Q: Which surface of the target does this antibody Fv cover?

A: A mostly helical face, with some adjoining loop residues, of a DUF4298 domain-containing protein from Pasteurellaceae. The structures and binding effects are a model's predictions, plausible perhaps, but never measured.

Q: The target sequence is: MQLKIQCMQDSYDKLLKILPLLIKDPSRLTEAKQLVQQLDEFYQSSEWLELYDRSEEFNIDTRGNYSVLSEDAIWNVLSEFDRLTSISKRDV

The starting antibody, numbered sequentially along each chain, is: VH: QVQLQESGAEVMKPGASVKISCKATGYDITGHIMEWVKQRPGHGLEWIGEILLQFGSIYYNEKFKGKATFTADTSSNTAYMQLSSLTSEDSAVYYCARYSKSDDYWGQGTTLTVSS VL: DIELTQSPATLSVTPGDSVSLSCRASQSVGTSLHWYQQKSHESPRLLIKYGSTRASGIPSRFSGSGSGTDFTLSINSVETEDFGMYFCQQLNDVTFTFGGGTKLEIK

Here is the predicted structure of the unmutated complex.
């Protein structure tokens, strides 16, 4: 359980690094989409809600970022990804 | 406890500008989406836009571009919306709201009256 | 922009009745639709998230269903405190939009 949460945190941290690069480097889009899908599936799961309720039981290295078990960390990064990709689509 | 406290009612003349404040307590505004909503009597709700300070992102409804400007002061944990070039169509109640997965929190609303 | 059409515009009911409120989107919004209650002179209050998930502290007599373009808010055994306005909101597009509202009033 702790290993899975740390895996999701690592994916979140990586997505945070990729997002500001997407406009300049579209080759990162496939990787970003994979991370988004992974985080979204986790965030929408009943497991996430259970882990959120018990978040104090886990020792996760967030590396100074928000925890993926916080209320809005995943919500915010997914919302920003949607905004960035919708803006890119409009440039057609 | 999470609370959003808006500034008081305003009576303004056409052509003026107004700045509505939304002071947050019980959480840090940098980590959560803040929305602004307009409600006119007899009209529904209109989404004005949102600010997410974590990413430095501001998104406006196209109808409000040039009308509304969002800012924030993280040291006072306060968000602001400025409305420019006021007309009678800007007379409404304006809400700030925190947009979250679990719960919403709304300011009490700021009534703006624009009359000559 | 995605238009949301709420019907009926007004429902007049007696406490204890069960009712359904409709929200139809001009195009699919998936499950990205919320329901709000607003009583006179109050701020909106979130009732239902993502089509069907009750917000914290919302009584179980409120339920939501639907996806895509057709959504329903159901109130089982209306109580006197339930009278007021009900709005749907879609969050699937870059511009979020609200429905025009349904007024629930006492018969």
């Amino acid at each position: 359980m702790q290993l899975k949460i740390q895996c999701m945190q690592d994916s979140y941290d990586k997505l945070l690094k990729i997002l500001p690069l997407l406009i300049k480097d579209p080759s990162r889009l496939t990787e970003a989409k994979q991370l988004v899908q992974q985080l979204d599936e986790f965030y929408q799961s009943s497991e996430w809600l259970e882990l959120y309720d018990r978040s104090e039981e886990f020792n996760i290295d967030t590396r100074g970022n928000y925890s993926v078990l916080s209320e809005d960390a995943i919500w915010n990064v997914l919302s920003e990804f949607d905004r960035l990709t919708s803006i890119s689509k409009r440039d057609v | 406890q999470v609370q959003l406290q808006e500034s008081g009612a305003e009576v303004m003349k056409p052509g003026a500008s107004v700045k509505i404040s939304c002071k947050a307590t019980g959480y840090d505004i940098t980590g959560h989406i803040m929305e602004w909503v307009k409600q006119r009597p007899g009209h529904g709700l209109e989404w004005i836009g949102e600010i997410l300070l974590q990413f430095g992102s501001i998104y406006y409804n196209e109808k409000f571009k040039g009308k509304a400007t969002f800012t924030a002061d993280t040291s006072s944990n306060t968000a602001y919306m400025q409305l420019s070039s006021l007309t009678s169509e800007d007379s409404a109640v304006y809400y700030c709201a925190r947009y979250s997965k679990s719960d919403d929190y709304w300011g009490q609303g700021t009534t703006l009256t624009v009359s000559s | 922009d995605i238009e949301l059409t709420q019907s009926p515009a007004t429902l007049s009911v007696t406490p204890g009745d069960s009712v359904s409120l409709s929200c139809r989107a001009s195009q699919s919004v998936g499950t990205s639709l919320h329901w709000y209650q607003q009583k006179s002179h109050e701020s909106p209050r979130l009732l239902i998230k993502y089509g069907s998930t009750r917000a914290s502290g919302i009584p179980s007599r409120f339920s939501g269903s639907g996806s895509g373009t057709d959504f329903t808010l159901s109130i089982n055994s209306v109580e006197t405190e339930d009278f007021g306005m009900y709005f749907c909101q879609q969050l699937n597009d870059v511009t979020f939009t609200f429905g025009g509202g349904t007024k629930l009033e006492i018969k």

What does heavy-chain Y59K do?

A: Tyr59, in CDR-H2, hydrogen-bonds to target Glu80 and rests against Arg83. Lysine is predicted to weaken binding greatly, leaving no reliable placement of the antibody. It could pair with the glutamate, but probably cannot replace the ring beside a positive arginine.

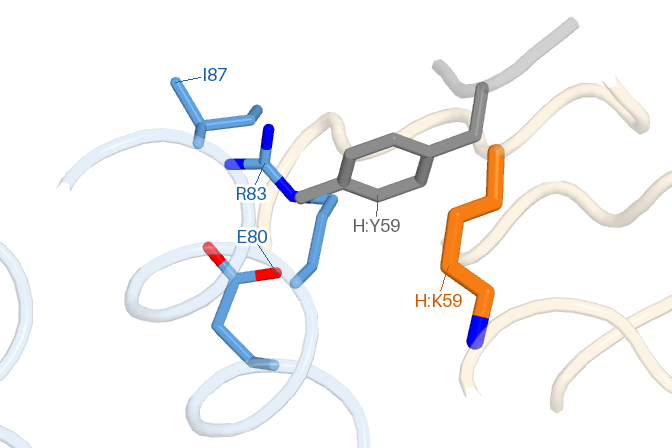
Heavy-chain Y59K, with the old side chain gray, the new one orange, and target Glu80, Arg83 and Ile87 blue. In every panel, a dashed line is a polar contact in that particular model; the description keeps to bonds found in a majority of the models.

Q: And heavy-chain S100I?

A: Ser100, in CDR-H3, only grazes target Glu71 and Asp72. Predicted binding is reduced. Isoleucine presses against both acids, which presumably make poor neighbours for a hydrocarbon.

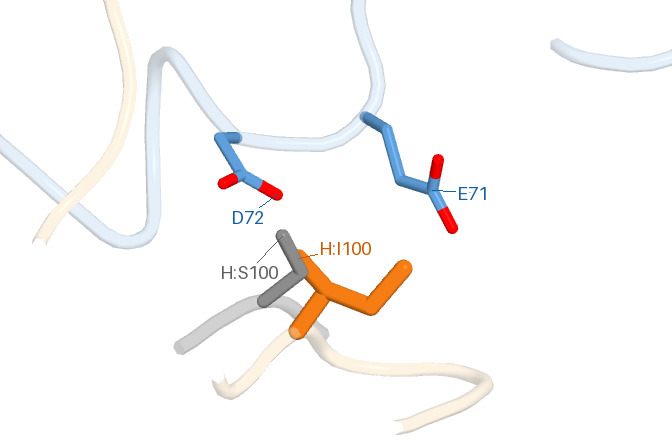
Heavy-chain S100I beside target Glu71 and Asp72.

Q: How does heavy-chain Q54K fare?

A: Gln54, in CDR-H2, hydrogen-bonds to target Tyr12 and Asn76 and lies against Tyr66. The modelled interface deteriorates sharply, and its geometry becomes uncertain. An amide both donates and accepts hydrogen bonds, so lysine, which only donates, may be a poor substitute.

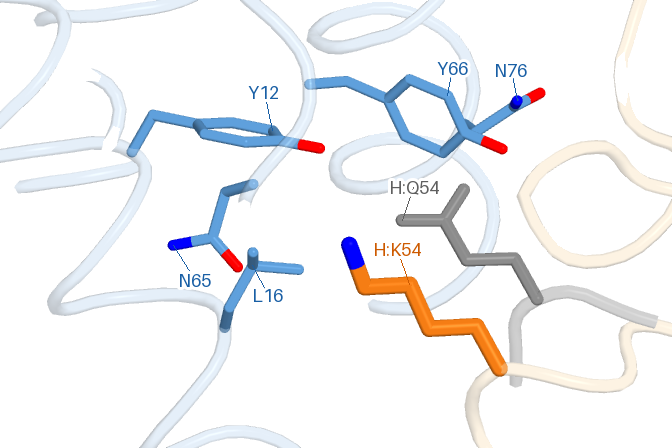
Heavy-chain Q54K near target Tyr12, Tyr66 and Asn76.

Q: What about light-chain F96L?

A: Phe96, in CDR-L3, just brushes target Arg83. The mutation is predicted to destabilize the complex severely, with no dependable binding arrangement. That faint contact does not explain so large a loss.

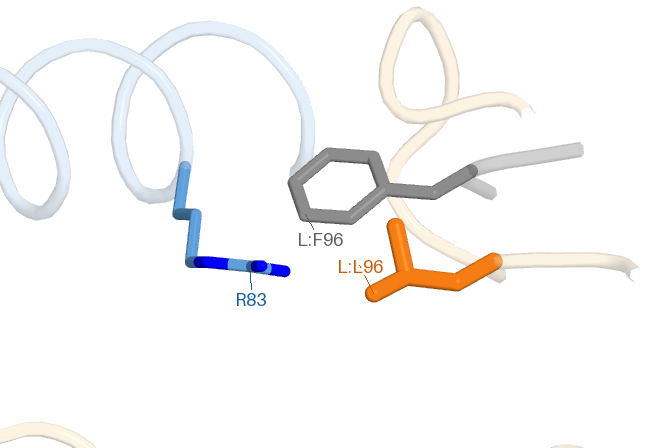
Light-chain F96L beside target Arg83.

Q: What happens with heavy-chain S100D?

A: This again replaces the serine skimming target Glu71 and Asp72. Predicted binding is greatly reduced. Aspartate sits against Glu71, and the two negative charges probably repel.

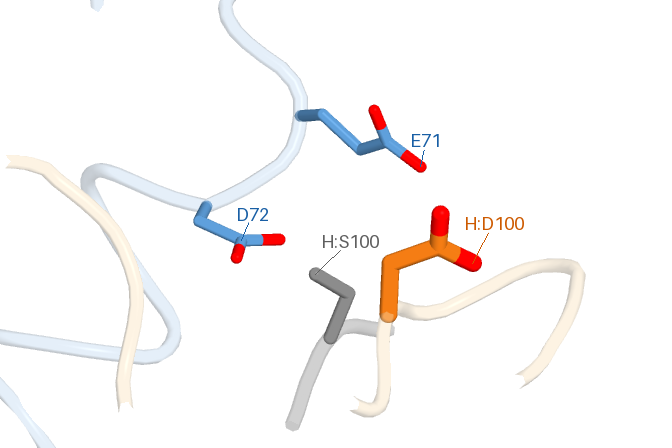
Heavy-chain S100D with target Glu71 and Asp72.

Q: And heavy-chain Y59T?

A: The tyrosine spanning target Glu80 and Arg83 becomes threonine, which is predicted to weaken binding substantially. The new contacts are uncertain. Threonine keeps a hydroxyl, but is probably too short to put it in the same place.

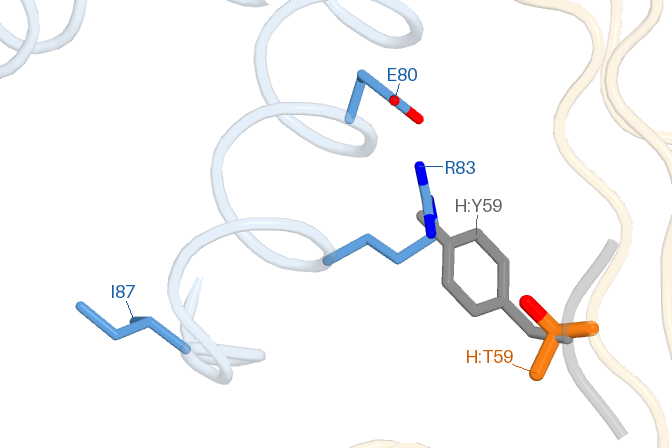
Heavy-chain Y59T near target Glu80, Arg83 and Ile87.

Q: What about leucine there, heavy-chain Y59L?

A: The same contacts with target Glu80 and Arg83 are involved. The modelled interface deteriorates badly, and the mutant cannot be placed with confidence. Hydrophobic bulk alone seems insufficient.

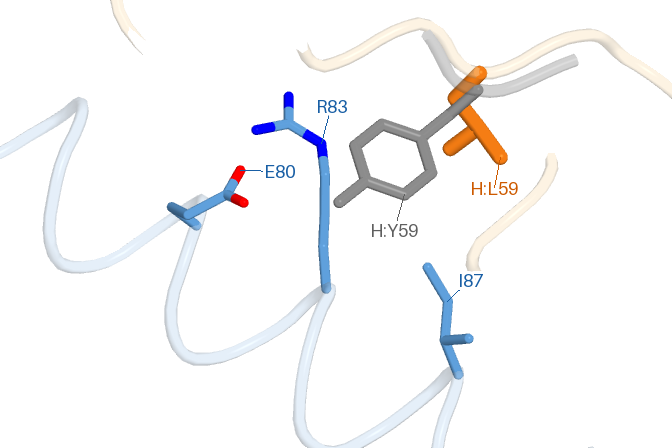
Heavy-chain Y59L near target Glu80, Arg83 and Ile87.

Q: What does heavy-chain K101M change?

A: Lys101, in CDR-H3, lies along target Tyr43 and Trp48 and hydrogen-bonds to the Tyr43 backbone. Methionine is predicted to weaken binding. It touches target Tyr43 and Trp75, but lacks the amino group for that hydrogen bond, which may account for the loss.

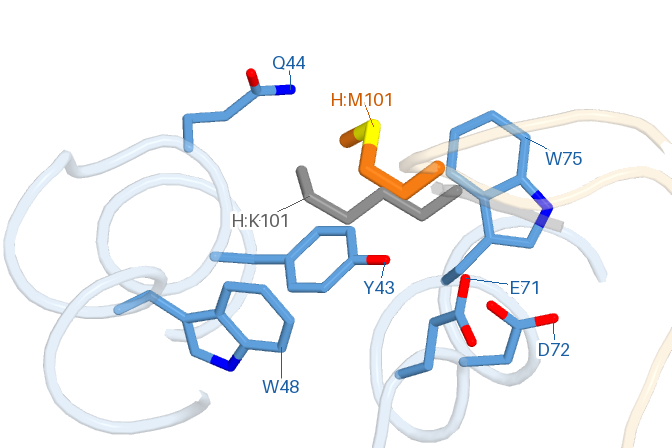
Heavy-chain K101M among target Tyr43, Trp48 and Trp75.

Q: How about heavy-chain S57W?

A: Ser57, in CDR-H2, hydrogen-bonds to target Glu80. Predicted binding falls steeply, and no trustworthy arrangement emerges. A large, rigid ring may not fit where serine meets the acid.

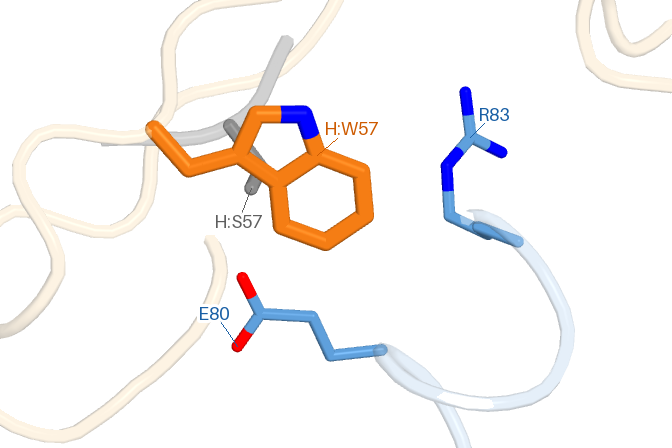
Heavy-chain S57W beside target Glu80 and Arg83.

Q: And heavy-chain F55S?

A: Phe55, in CDR-H2, nestles among target Leu16, Leu19, Asn76, Val77 and Glu80. Serine is predicted to destabilize the complex greatly. Its contacts are unclear, but so small and polar a residue would likely leave this partly hydrophobic patch uncovered.

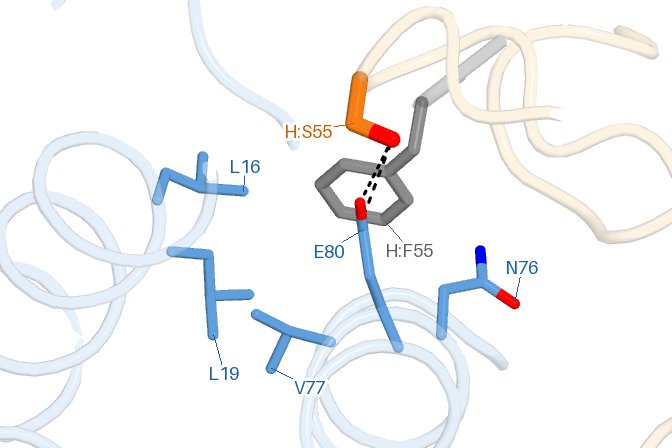
Heavy-chain F55S among target Leu16, Leu19, Asn76, Val77 and Glu80.

Q: What does heavy-chain S102F do?

A: Ser102, in CDR-H3, hydrogen-bonds through its backbone to target Glu71. Predicted binding is greatly improved, and this mutant replaces the starting antibody as the current lead. In place of that bond, phenylalanine settles against target Trp48, Leu49, Tyr52 and Glu71, probably burying hydrophobic surface beyond serine's reach.

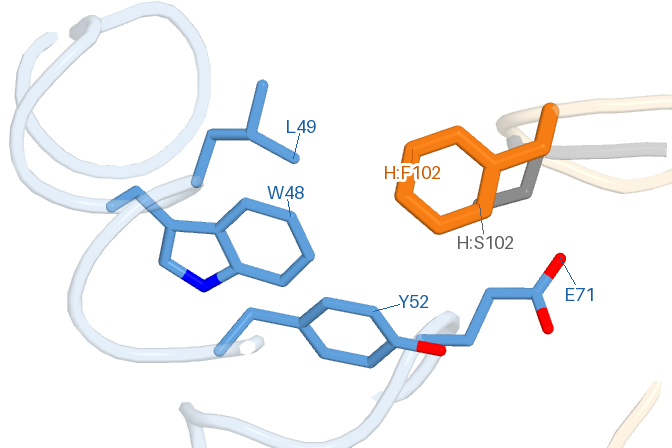
Heavy-chain S102F among target Trp48, Leu49, Tyr52 and Glu71.

Q: With S102F carried forward, what about heavy-chain Y59I?

A: Tyr59 now hydrogen-bonds to target Glu80 and touches both Arg83 and Ile87. The modelled interface deteriorates, and isoleucine keeps only the Arg83 contact. That arginine gains packing and a hydrogen bond with heavy-chain Ser57, but loses its salt bridge to heavy-chain Glu50 and its bond to the light-chain Val94 backbone. Heavy-chain Ser100 also loses a hydrogen bond to target Asp72. The tyrosine may therefore help organize the surrounding network.

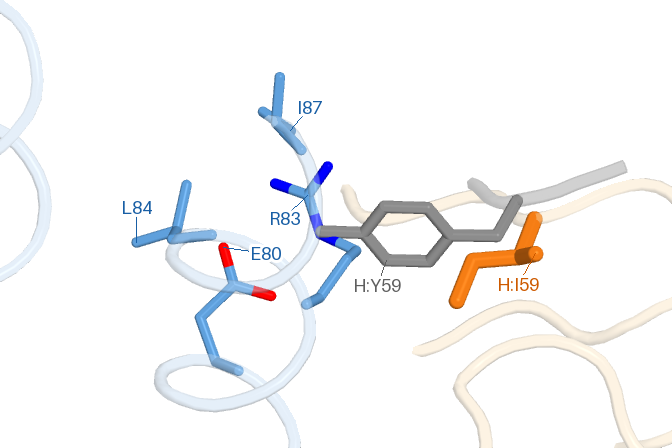
Heavy-chain Y59I near target Glu80, Arg83, Leu84 and Ile87.

Q: How does heavy-chain F55H compare with the current lead?

A: There, Phe55 contacts target Leu16, Asn76, Val77 and Glu80. Histidine is predicted to weaken binding sharply. It touches only Leu16 and Glu80, hydrogen-bonding to the latter, while heavy-chain Tyr59 loses its own bond to that acid. As with serine, polarity seems a poor trade for hydrophobic coverage.

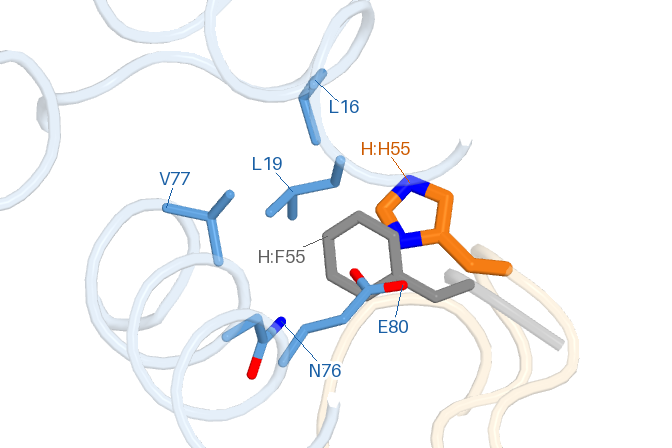
Heavy-chain F55H among target Leu16, Asn76, Val77 and Glu80.

Q: And heavy-chain S57K?

A: Ser57 still hydrogen-bonds to target Glu80. Lysine is predicted to strengthen binding, so it joins S102F in the current lead. It forms a salt bridge with Glu80, suggesting that a flexible, positive side chain suits a spot where rigid tryptophan does not.

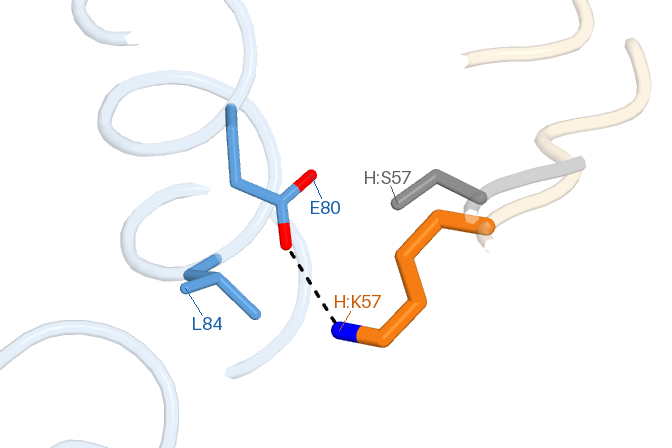
Heavy-chain S57K beside target Glu80 and Leu84.

Q: What happens with light-chain V94L?

A: Val94, in CDR-L3, touches target Ser86 and Arg90, and its backbone hydrogen-bonds to Arg83. Predicted binding is essentially unchanged, and valine stays. Leucine keeps the bond and lies against Arg83 and Ser86, while light-chain Phe96 loses its packing with Arg83. These exchanges plausibly cancel.

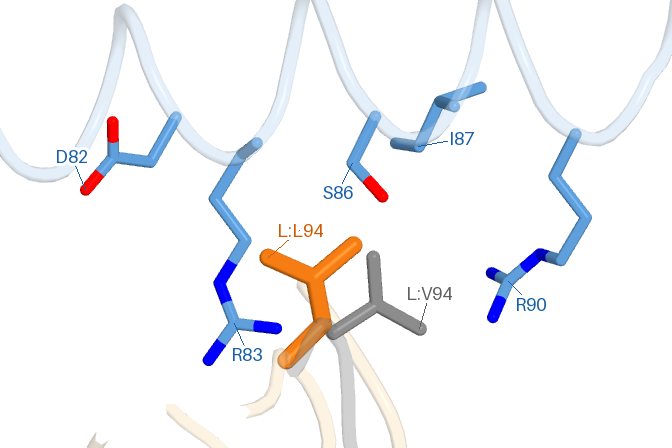
Light-chain V94L near target Arg83, Ser86 and Arg90.

Q: What does heavy-chain Y59L do in the current lead?

A: Tyr59 here bonds to target Glu80 and leans on Arg83 and Ile87. Leucine is again predicted to destabilize the complex severely, with no clear placement. Heavy-chain Lys57 apparently cannot compensate for the missing tyrosine.

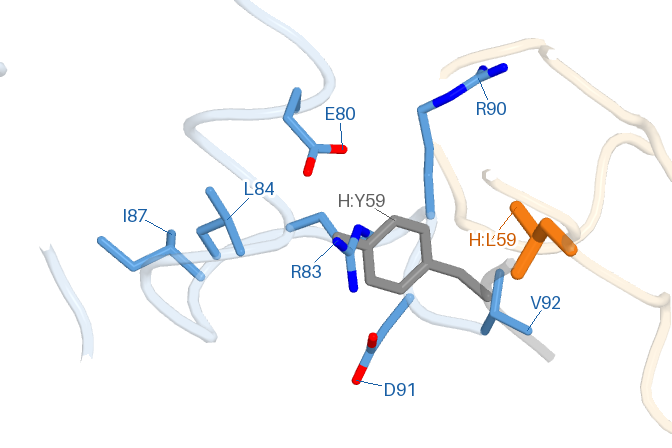
Heavy-chain Y59L with target Glu80, Arg83, Leu84 and Ile87.

Q: And light-chain D93Q?

A: Asp93, in CDR-L3, has only glancing contact with target Arg83. Predicted binding stays about the same, so the mutation is not kept. Glutamine is equally peripheral, which probably explains the result, although light-chain Val94 loses its packing against target Arg90.

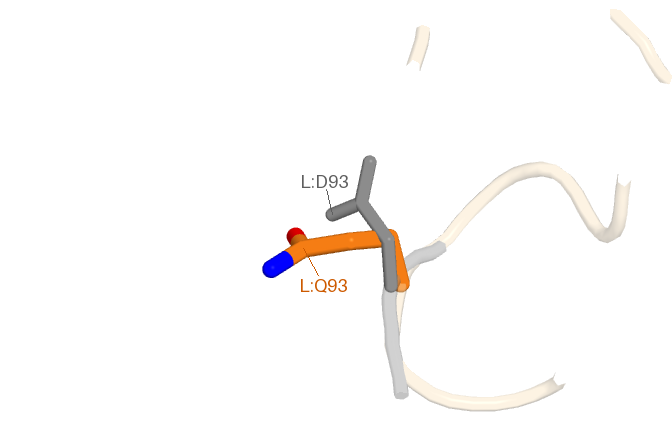
Light-chain D93Q, with no target residue near enough to draw.

Q: Which design comes out best overall?

A: The one carrying heavy-chain S102F and S57K, with a confidently modelled interface and predicted binding far better than at the start. Its sequence is: VH: QVQLQESGAEVMKPGASVKISCKATGYDITGHIMEWVKQRPGHGLEWIGEILLQFGKIYYNEKFKGKATFTADTSSNTAYMQLSSLTSEDSAVYYCARYSKFDDYWGQGTTLTVSS VL: DIELTQSPATLSVTPGDSVSLSCRASQSVGTSLHWYQQKSHESPRLLIKYGSTRASGIPSRFSGSGSGTDFTLSINSVETEDFGMYFCQQLNDVTFTFGGGTKLEIK

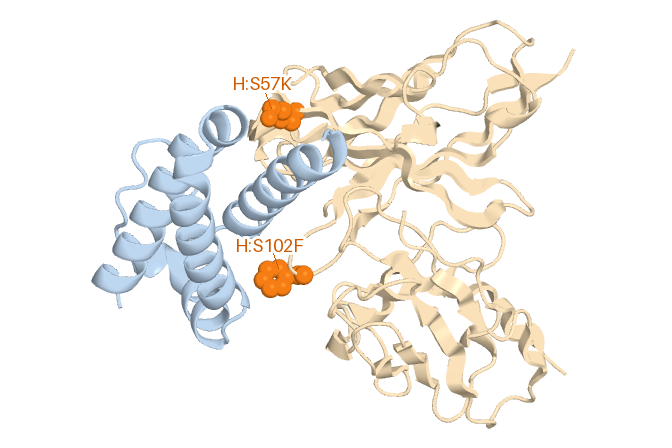
The final complex, with the target pale blue, the antibody pale orange, and heavy-chain Lys57 and Phe102 as orange spheres.

Q: So what does this target want from a binder?

A: The predictions favor three heavy-chain aromatics: Phe102 against target Trp48, Leu49 and Tyr52; Phe55 against target Leu16 and Val77; and Tyr59 across target Glu80, Arg83 and Ile87.

Around them, they favor matched polar partners. Heavy-chain Lys57 pairs with target Glu80, heavy-chain Gln54 offers its amide to target Tyr12 and Asn76, and heavy-chain Lys101 reaches the target's Tyr43 backbone. Heavy-chain Arg98 and Glu50 form salt bridges with target Glu71 and Arg83 respectively, though no mutant tests them directly. Light-chain Phe96 is worth keeping, whereas light-chain positions 93 and 94 tolerate the mutations tried.

On the heavy chain, the predictions argue against an acid or a bulky hydrocarbon at 100, polar replacements at 55, tryptophan at 57, and giving up the tyrosine at 59.